# Nanobody mutations against an Actinomycetes carrier domain-containing protein

The target is a carrier domain-containing protein from Actinomycetes: MTFSPNQRAAGQLRPWLQDRVADFTDRDPATIDTAAPLADLGLDSVYALALCGEIEDHLGVSLEPTIVWDHPTIDALTEYLCGLPVEAGT

The starting nanobody, numbered sequentially along its chain, is: EVQLLESGGGLVQPGGSLRLSCAASGFTFEIYLESWVRQAPGKGPEWVSGIFGKGGRLYYADSVKGRFTISRDNSKNTLYLQMNSLRAEDTAVYYCAKVARNAPRRFKQYRGQGTLVTVSS

Modelled complex:
Amino acid sequence: MTFSPNQRAAGQLRPWLQDRVADFTDRDPATIDTAAPLADLGLDSVYALALCGEIEDHLGVSLEPTIVWDHPTIDALTEYLCGLPVEAGT
Amino acid sequence: EVQLLESGGGLVQPGGSLRLSCAASGFTFEIYLESWVRQAPGKGPEWVSGIFGKGGRLYYADSVKGRFTISRDNSKNTLYLQMNSLRAEDTAVYYCAKVARNAPRRFKQYRGQGTLVTVSS
Repeated sequence: MTFSPNQRAAGQLRPWLQDRVADFTDRDPATIDTAAPLADLGLDSVYALALCGEIEDHLGVSLEPTIVWDHPTIDALTEYLCGLPVEAGT
Repeated sequence: EVQLLESGGGLVQPGGSLRLSCAASGFTFEIYLESWVRQAPGKGPEWVSGIFGKGGRLYYADSVKGRFTISRDNSKNTLYLQMNSLRAEDTAVYYCAKVARNAPRRFKQYRGQGTLVTVSS
């Protein structure tokens, strides 16, 4: 049919992003301020590119790496990703 | 121990070409990302290009699209960056950087020492 119904929901996507950022930055996910700039959390440009790849795999979409710079907090990124069109399961 | 060694930098005129190499050794972990990052004098690091995942999905910064080509040769454990139509603003130290998962919930970034590319007329 389609992706898991909850993969795009903010309630699922935000915690998933927190876990990914925590894994890249060697932090406890519970300590991450989702409104803080990713750079302030320690996510450099290389980890940002890796994060983009993880998001593409998780959601099954094609993204420009610039989305991480354009939406530079977990909250902003969640909002952007939740707003993406659902592609047919091709 | 993990080692990354960049080579191929040098002085080149605008419009010229260079090919950078990054020889890797000592990796026993799954590699998630292989990339090139550059740092121009007086500026912060800027990602240039990357290869993500087993499928080899390619990423390029807008500033280099159409001019630079990333590739790898797994038999030589070597990452390449072909740089064509070079411009003065491409002048930088170029670093090979790799992201690996070295534990179930941990990533680690490895970087080489860099190779200097100078584009000047």

All structures here are computed, and their implications for binding are predictions that no experiment has checked.

## 1. What does Arg105Asn + Lys108Ile + Gln109Trp do to the starting nanobody?

Predicted affinity falls sharply. In the starting binder, CDR3's Gln109 hydrogen-bonds to target Asp44 and lies against Val46 and Tyr47, while the other two residues only graze the target. The mutant cannot be placed reliably. Bulky tryptophan may not fit the glutamine's site, but no single mutation can be blamed.

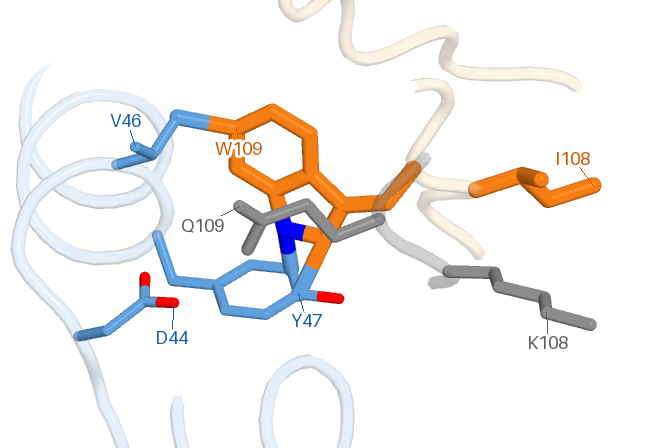
Gln109Trp and Lys108Ile near target Asp44, Val46 and Tyr47, with old side chains gray, new ones orange and target residues blue. The close-ups each come from a single predicted structure, whose polar contacts are dashed; some don't hold up in repeat predictions, and the text doesn't count them.

## 2. How does Arg106Gly + Gln109Lys fare?

The calculation strongly disfavors it relative to the start and finds no dependable binding arrangement. Glycine cannot keep binder Arg106's salt bridge to target Asp26. Lysine might seem suited to target Asp44, but any such attraction fails to rescue the pair.

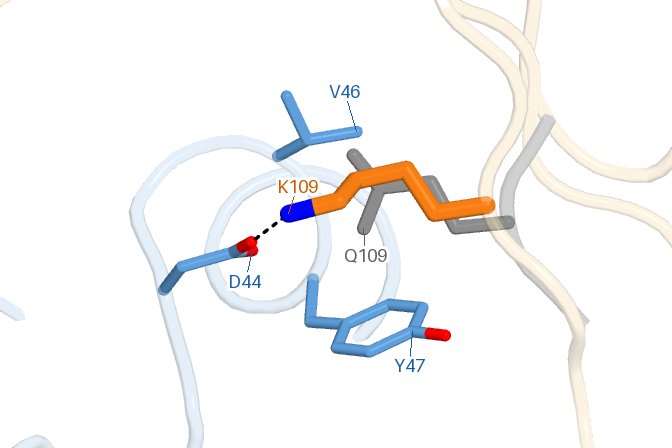
Gln109Lys beside target Asp44, Val46 and Tyr47.

## 3. What happens with Tyr32Leu?

Predicted affinity rises, and this mutant becomes the running best. The CDR1 tyrosine rests against target Glu54; leucine keeps that contact and also reaches Phe24. Pairing a nonpolar side chain with this aromatic ring plausibly accounts for the gain.

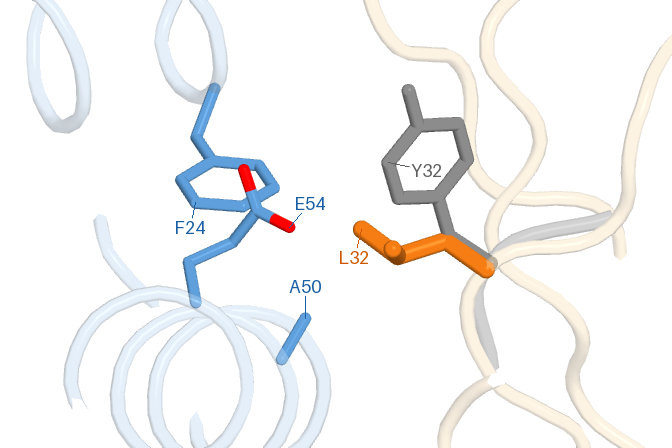
Tyr32Leu with target Phe24, Ala50 and Glu54.

## 4. What does Phe107Arg change?

Predicted affinity holds about level, so the mutation is not kept. Both side chains contact target Asp23 and Phe24 from CDR3. Arginine adds salt bridges to target Asp23 and Glu54, but approaches the positive Arg20, and binder Leu32 loses target Phe24. These effects may cancel.

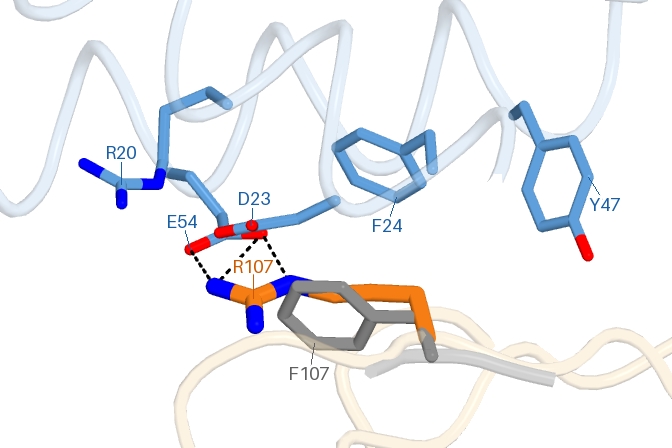
Phe107Arg among target Arg20, Asp23, Phe24, Tyr47 and Glu54.

## 5. What follows from Arg57Lys + Val99Lys?

Predicted affinity falls far below the running best. Binder Arg57, in CDR2, forms salt bridges with target Glu56 and Asp57, while CDR3's Val99 sits against target Phe24 and Tyr47. The mutant yields no trustworthy complex. Burying a charge beside those rings could be costly, as could losing arginine's hydrogen-bonding geometry.

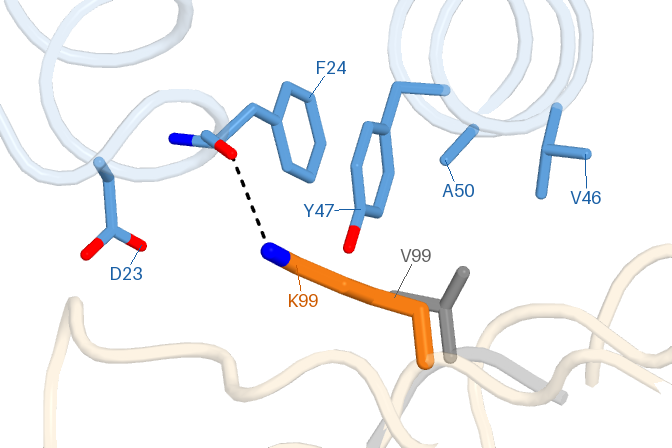
Val99Lys near target Asp23, Phe24, Val46, Tyr47 and Ala50.

## 6. How does Asn102Val compare?

It is disfavored by the calculation. Neither side chain at this CDR3 position makes lasting contact with the target. Elsewhere, binder Phe52 loses target Ala50 and Glu54, suggesting an indirect effect whose cause the contacts do not reveal.

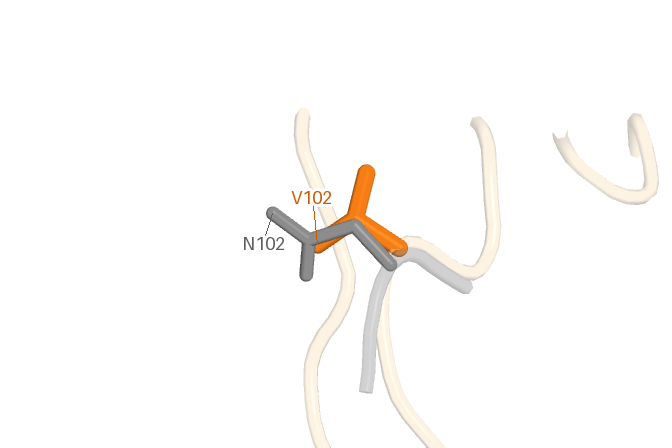
Asn102Val, with no target residue near enough to draw.

## 7. What is the effect of Arg105Ile?

Predicted affinity falls steeply. The CDR3 arginine forms a salt bridge with target Asp23, despite lying near Arg20, whereas isoleucine only brushes Asp23. The binder's CDR2 contacts also rearrange. The lost bridge may matter, but so may placing a branched, nonpolar group beside a charged surface.

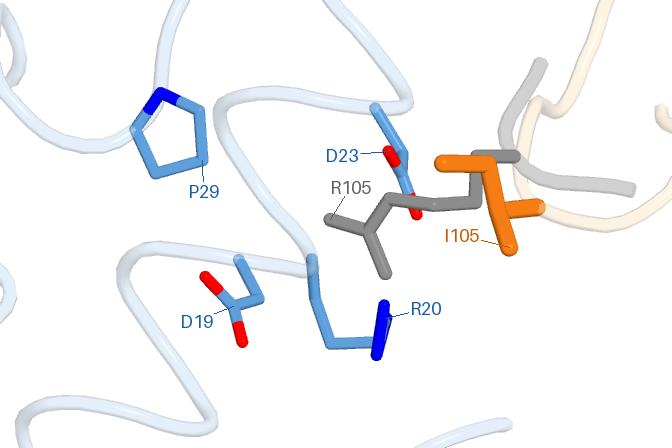
Arg105Ile with target Asp19, Arg20, Asp23 and Pro29.

## 8. What comes of Leu32Ile + Gly50Pro + Arg105Ile?

This mutant is heavily disfavored by the calculation. The binder shifts on the target: its Ile32 keeps target Phe24 but loses Glu54, and its Pro50, in CDR2, presses against target Leu49. The bridge to target Asp23 disappears again. Arg105Ile is already damaging alone, so the other mutations' effects remain unclear.

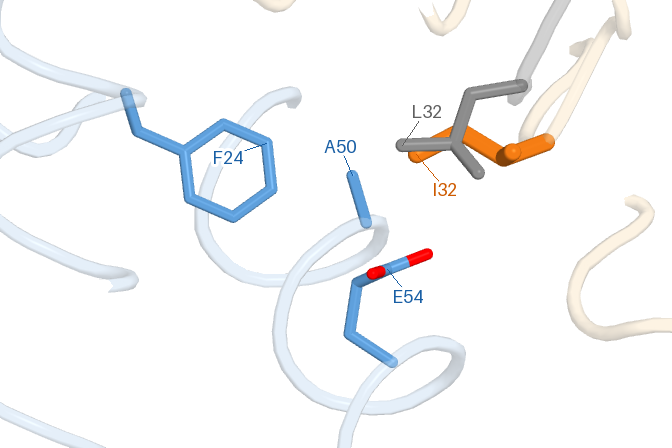
Leu32Ile beside target Phe24, Ala50 and Glu54.

## 9. Where does Phe52Tyr + Arg106Lys + Gln109Glu land?

Predicted affinity falls. In CDR2, Tyr52 gains a hydrogen bond to target Glu54 but leaves Ala50, while binder Lys106 preserves the bridge to target Asp26. Binder Glu109 replaces a hydrogen bond to target Asp44 with a meeting of negative charges. That repulsion is a plausible cause, though it is not tested alone.

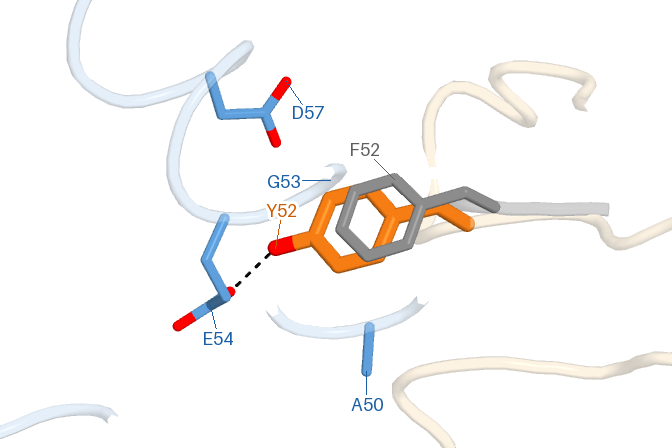
Phe52Tyr with target Ala50, Gly53, Glu54 and Asp57.

## 10. How does Leu32Glu + Arg105His + Phe107Arg fare?

The calculation favors it, and all three mutations enter the running best. The contacts do not explain why. Binder Glu32 loses target Phe24 and sits against the like-charged Glu54, while binder His105 and Arg107 make no persistent contacts. In this combination, at least, position 105 can do without its salt bridge.

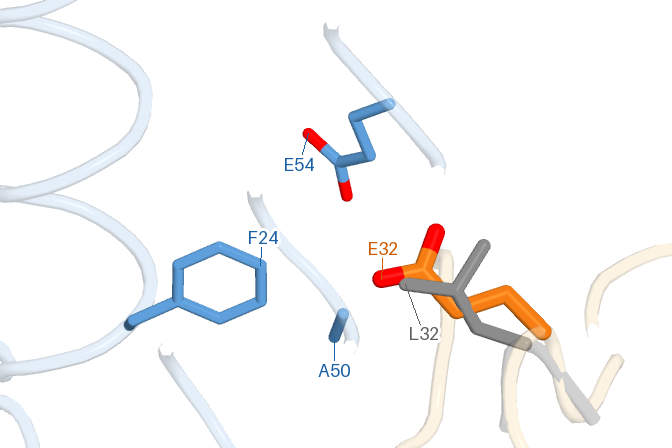
Leu32Glu near target Phe24, Ala50 and Glu54.

## 11. What does Ala97Leu do?

It brings a large fall in predicted affinity. At the base of CDR3, both alanine and leucine touch target Val46. With leucine, however, binder Leu33 loses target Ala50 and binder Trp47 loses target Pro65. The extra bulk probably pries apart a close fit.

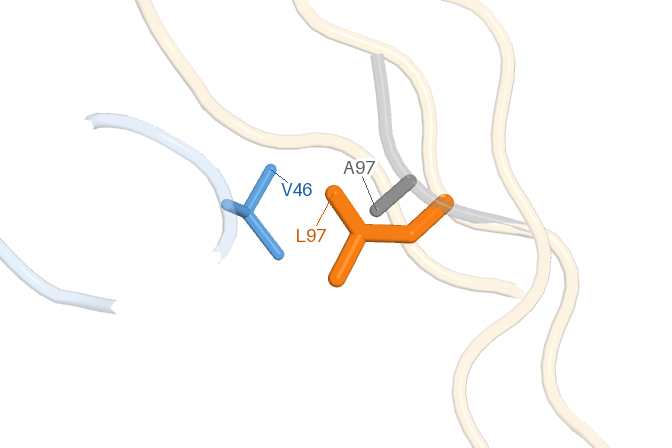
Ala97Leu beside target Val46.

## 12. What happens with Ser35Gly + Phe52Tyr?

The pair is strongly disfavored by the calculation. Glycine removes CDR1 Ser35's light contact with target Val46, and the binder shifts, with its residue 52 trading target Ala50 and Glu54 for Leu49 and Pro65. Either the added hydroxyl or the more flexible glycine could drive the movement.

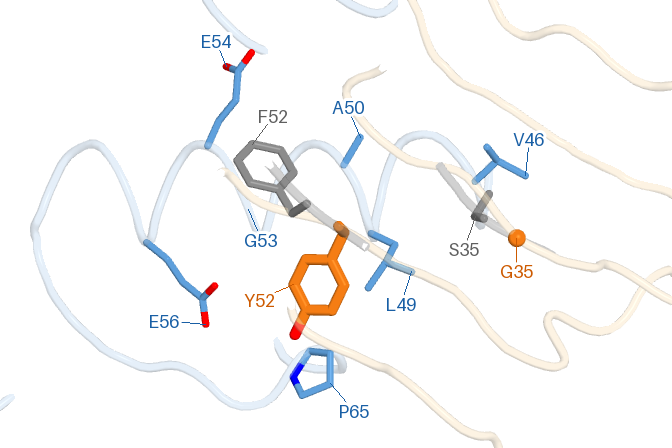
Phe52Tyr and Ser35Gly with target Val46, Leu49, Ala50, Gly53, Glu54, Glu56 and Pro65.

## 13. How does Glu32Arg + Phe52His + Val99Tyr compare?

Predicted affinity falls a long way, and no convincing complex emerges. Arginine could in principle complement target Glu54. However, histidine is more polar than the phenylalanine covering target Ala50 and Gly53, and tyrosine may overfill valine's place among target Phe24, Tyr47 and Ala50. Their effects cannot be separated.

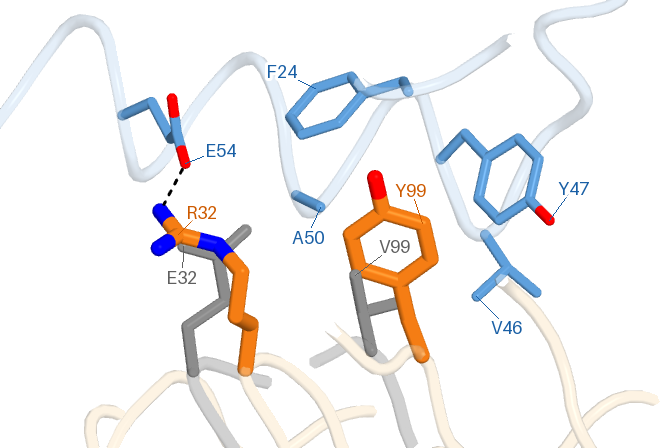
Val99Tyr and Glu32Arg near target Phe24, Val46, Tyr47, Ala50 and Glu54.

## 14. What comes of Glu32Leu + Lys54Pro?

Predicted affinity rises, and both mutations join the running best. Leucine only skims target Glu54 but removes the negative charge beside it. Neither residue at CDR2 position 54 holds a target contact, though binder Arg107 now meets target Asp23. Relief of repulsion, a loop stiffened by proline, or both could be responsible.

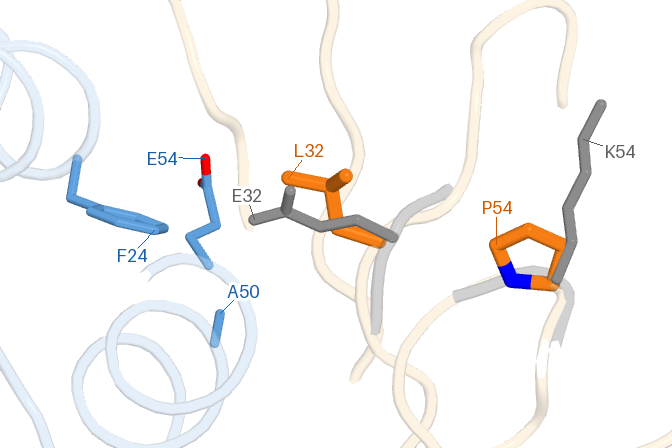
Glu32Leu and Lys54Pro with target Phe24, Ala50 and Glu54.

## 15. What follows from Phe52Gly + Tyr59Trp + Arg106Ile?

The calculation disfavors this mutant. Glycine gives up the ring's contacts with target Ala50, Gly53 and Glu54. In CDR2, Trp59 adds contact with target Cys52 but lacks tyrosine's hydrogen bond to Glu56. Binder residue 106 only grazes the target before and after, so the CDR2 losses seem the likelier cause.

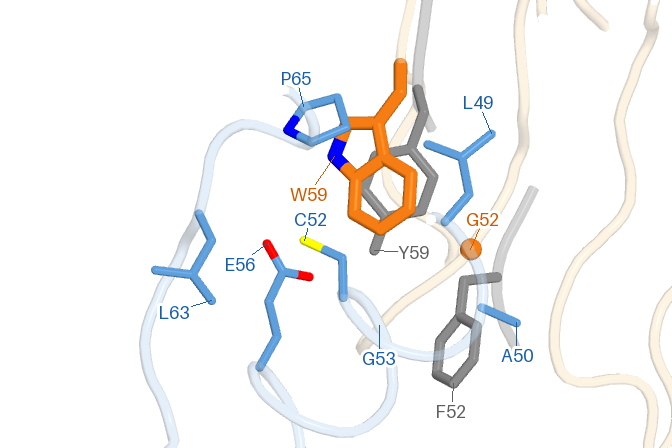
Tyr59Trp and Phe52Gly among target Leu49, Ala50, Cys52, Gly53, Glu56, Leu63 and Pro65.

## 16. Where does Leu33Phe + Phe52Asn + Val99Ala land?

Predicted affinity falls sharply, and the mutant's placement is uncertain. Binder Leu33, in CDR1, nestles against target Val46, Leu49 and Ala50, and the other two original residues also touch that alanine. Enlarging one side chain, making another polar and shrinking the third probably disrupts this shared hydrophobic patch.

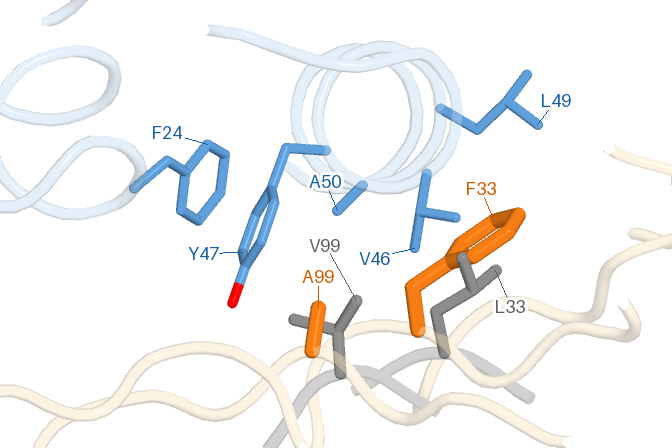
Leu33Phe and Val99Ala near target Phe24, Val46, Tyr47, Leu49 and Ala50.

## 17. What is the effect of Ser35Ile?

It is strongly disfavored by the calculation. Serine lightly touches target Val46 and Leu49, and isoleucine makes fuller contact with the latter. Yet binder Trp47 loses target Ser45, and binder Lys65 loses its salt bridge to target Glu64. The larger side chain seems to gain local contact at the expense of the wider fit.

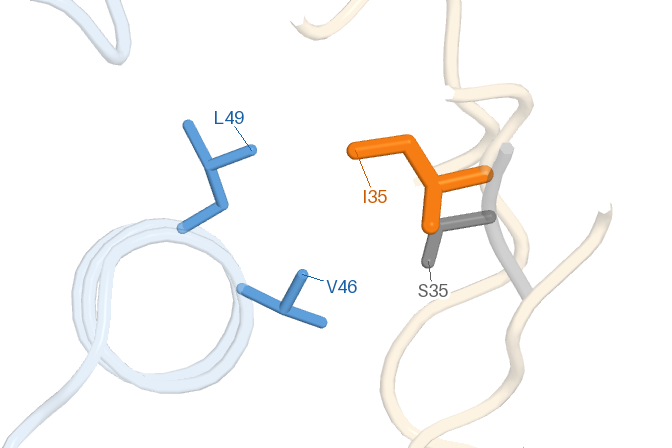
Ser35Ile beside target Val46 and Leu49.

## Which design ranks highest, and what does this target want?

Mutant 14 is the overall best, with predicted affinity far above the start. It carries Tyr32Leu + Lys54Pro + Arg105His + Phe107Arg: EVQLLESGGGLVQPGGSLRLSCAASGFTFEILLESWVRQAPGKGPEWVSGIFGPGGRLYYADSVKGRFTISRDNSKNTLYLQMNSLRAEDTAVYYCAKVARNAPHRRKQYRGQGTLVTVSS

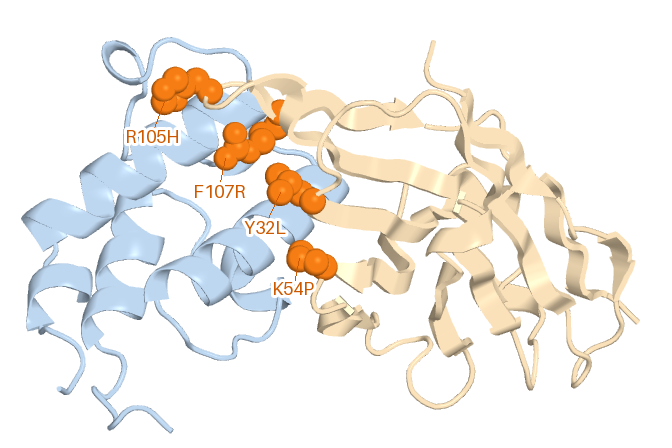
The final complex, with the target pale blue, the binder pale orange and side chains that differ from the start as orange spheres.

The predictions favor a close hydrophobic fit over the target's helical stretch around Val46, Tyr47, Leu49 and Ala50. The binder supplies aliphatic Leu33 and Val99, aromatic Trp47 and Phe52, and small residues at 35 and 97. At binder position 32, leucine is preferred to tyrosine.

Polar contacts surround this core in the modeled complex. Binder Gln109 hydrogen-bonds to target Asp44, and binder Tyr59 to target Glu56. Positive binder residues meet the target's acids: Arg57 pairs with Glu56 and Asp57, Lys65 with Glu64, and Arg107 with Asp23 and Glu54. Phe107Arg makes little difference alone, however, and like Lys54Pro and Arg105His it is favored only as part of a combination.

The calculation argues most directly against added bulk at binder positions 35 and 97, and against branched nonpolar residues at 102 and 105. Less certainly, because the evidence comes from combined mutations, it favors leaving the binder's Phe52, Val99 and Gln109 as they are.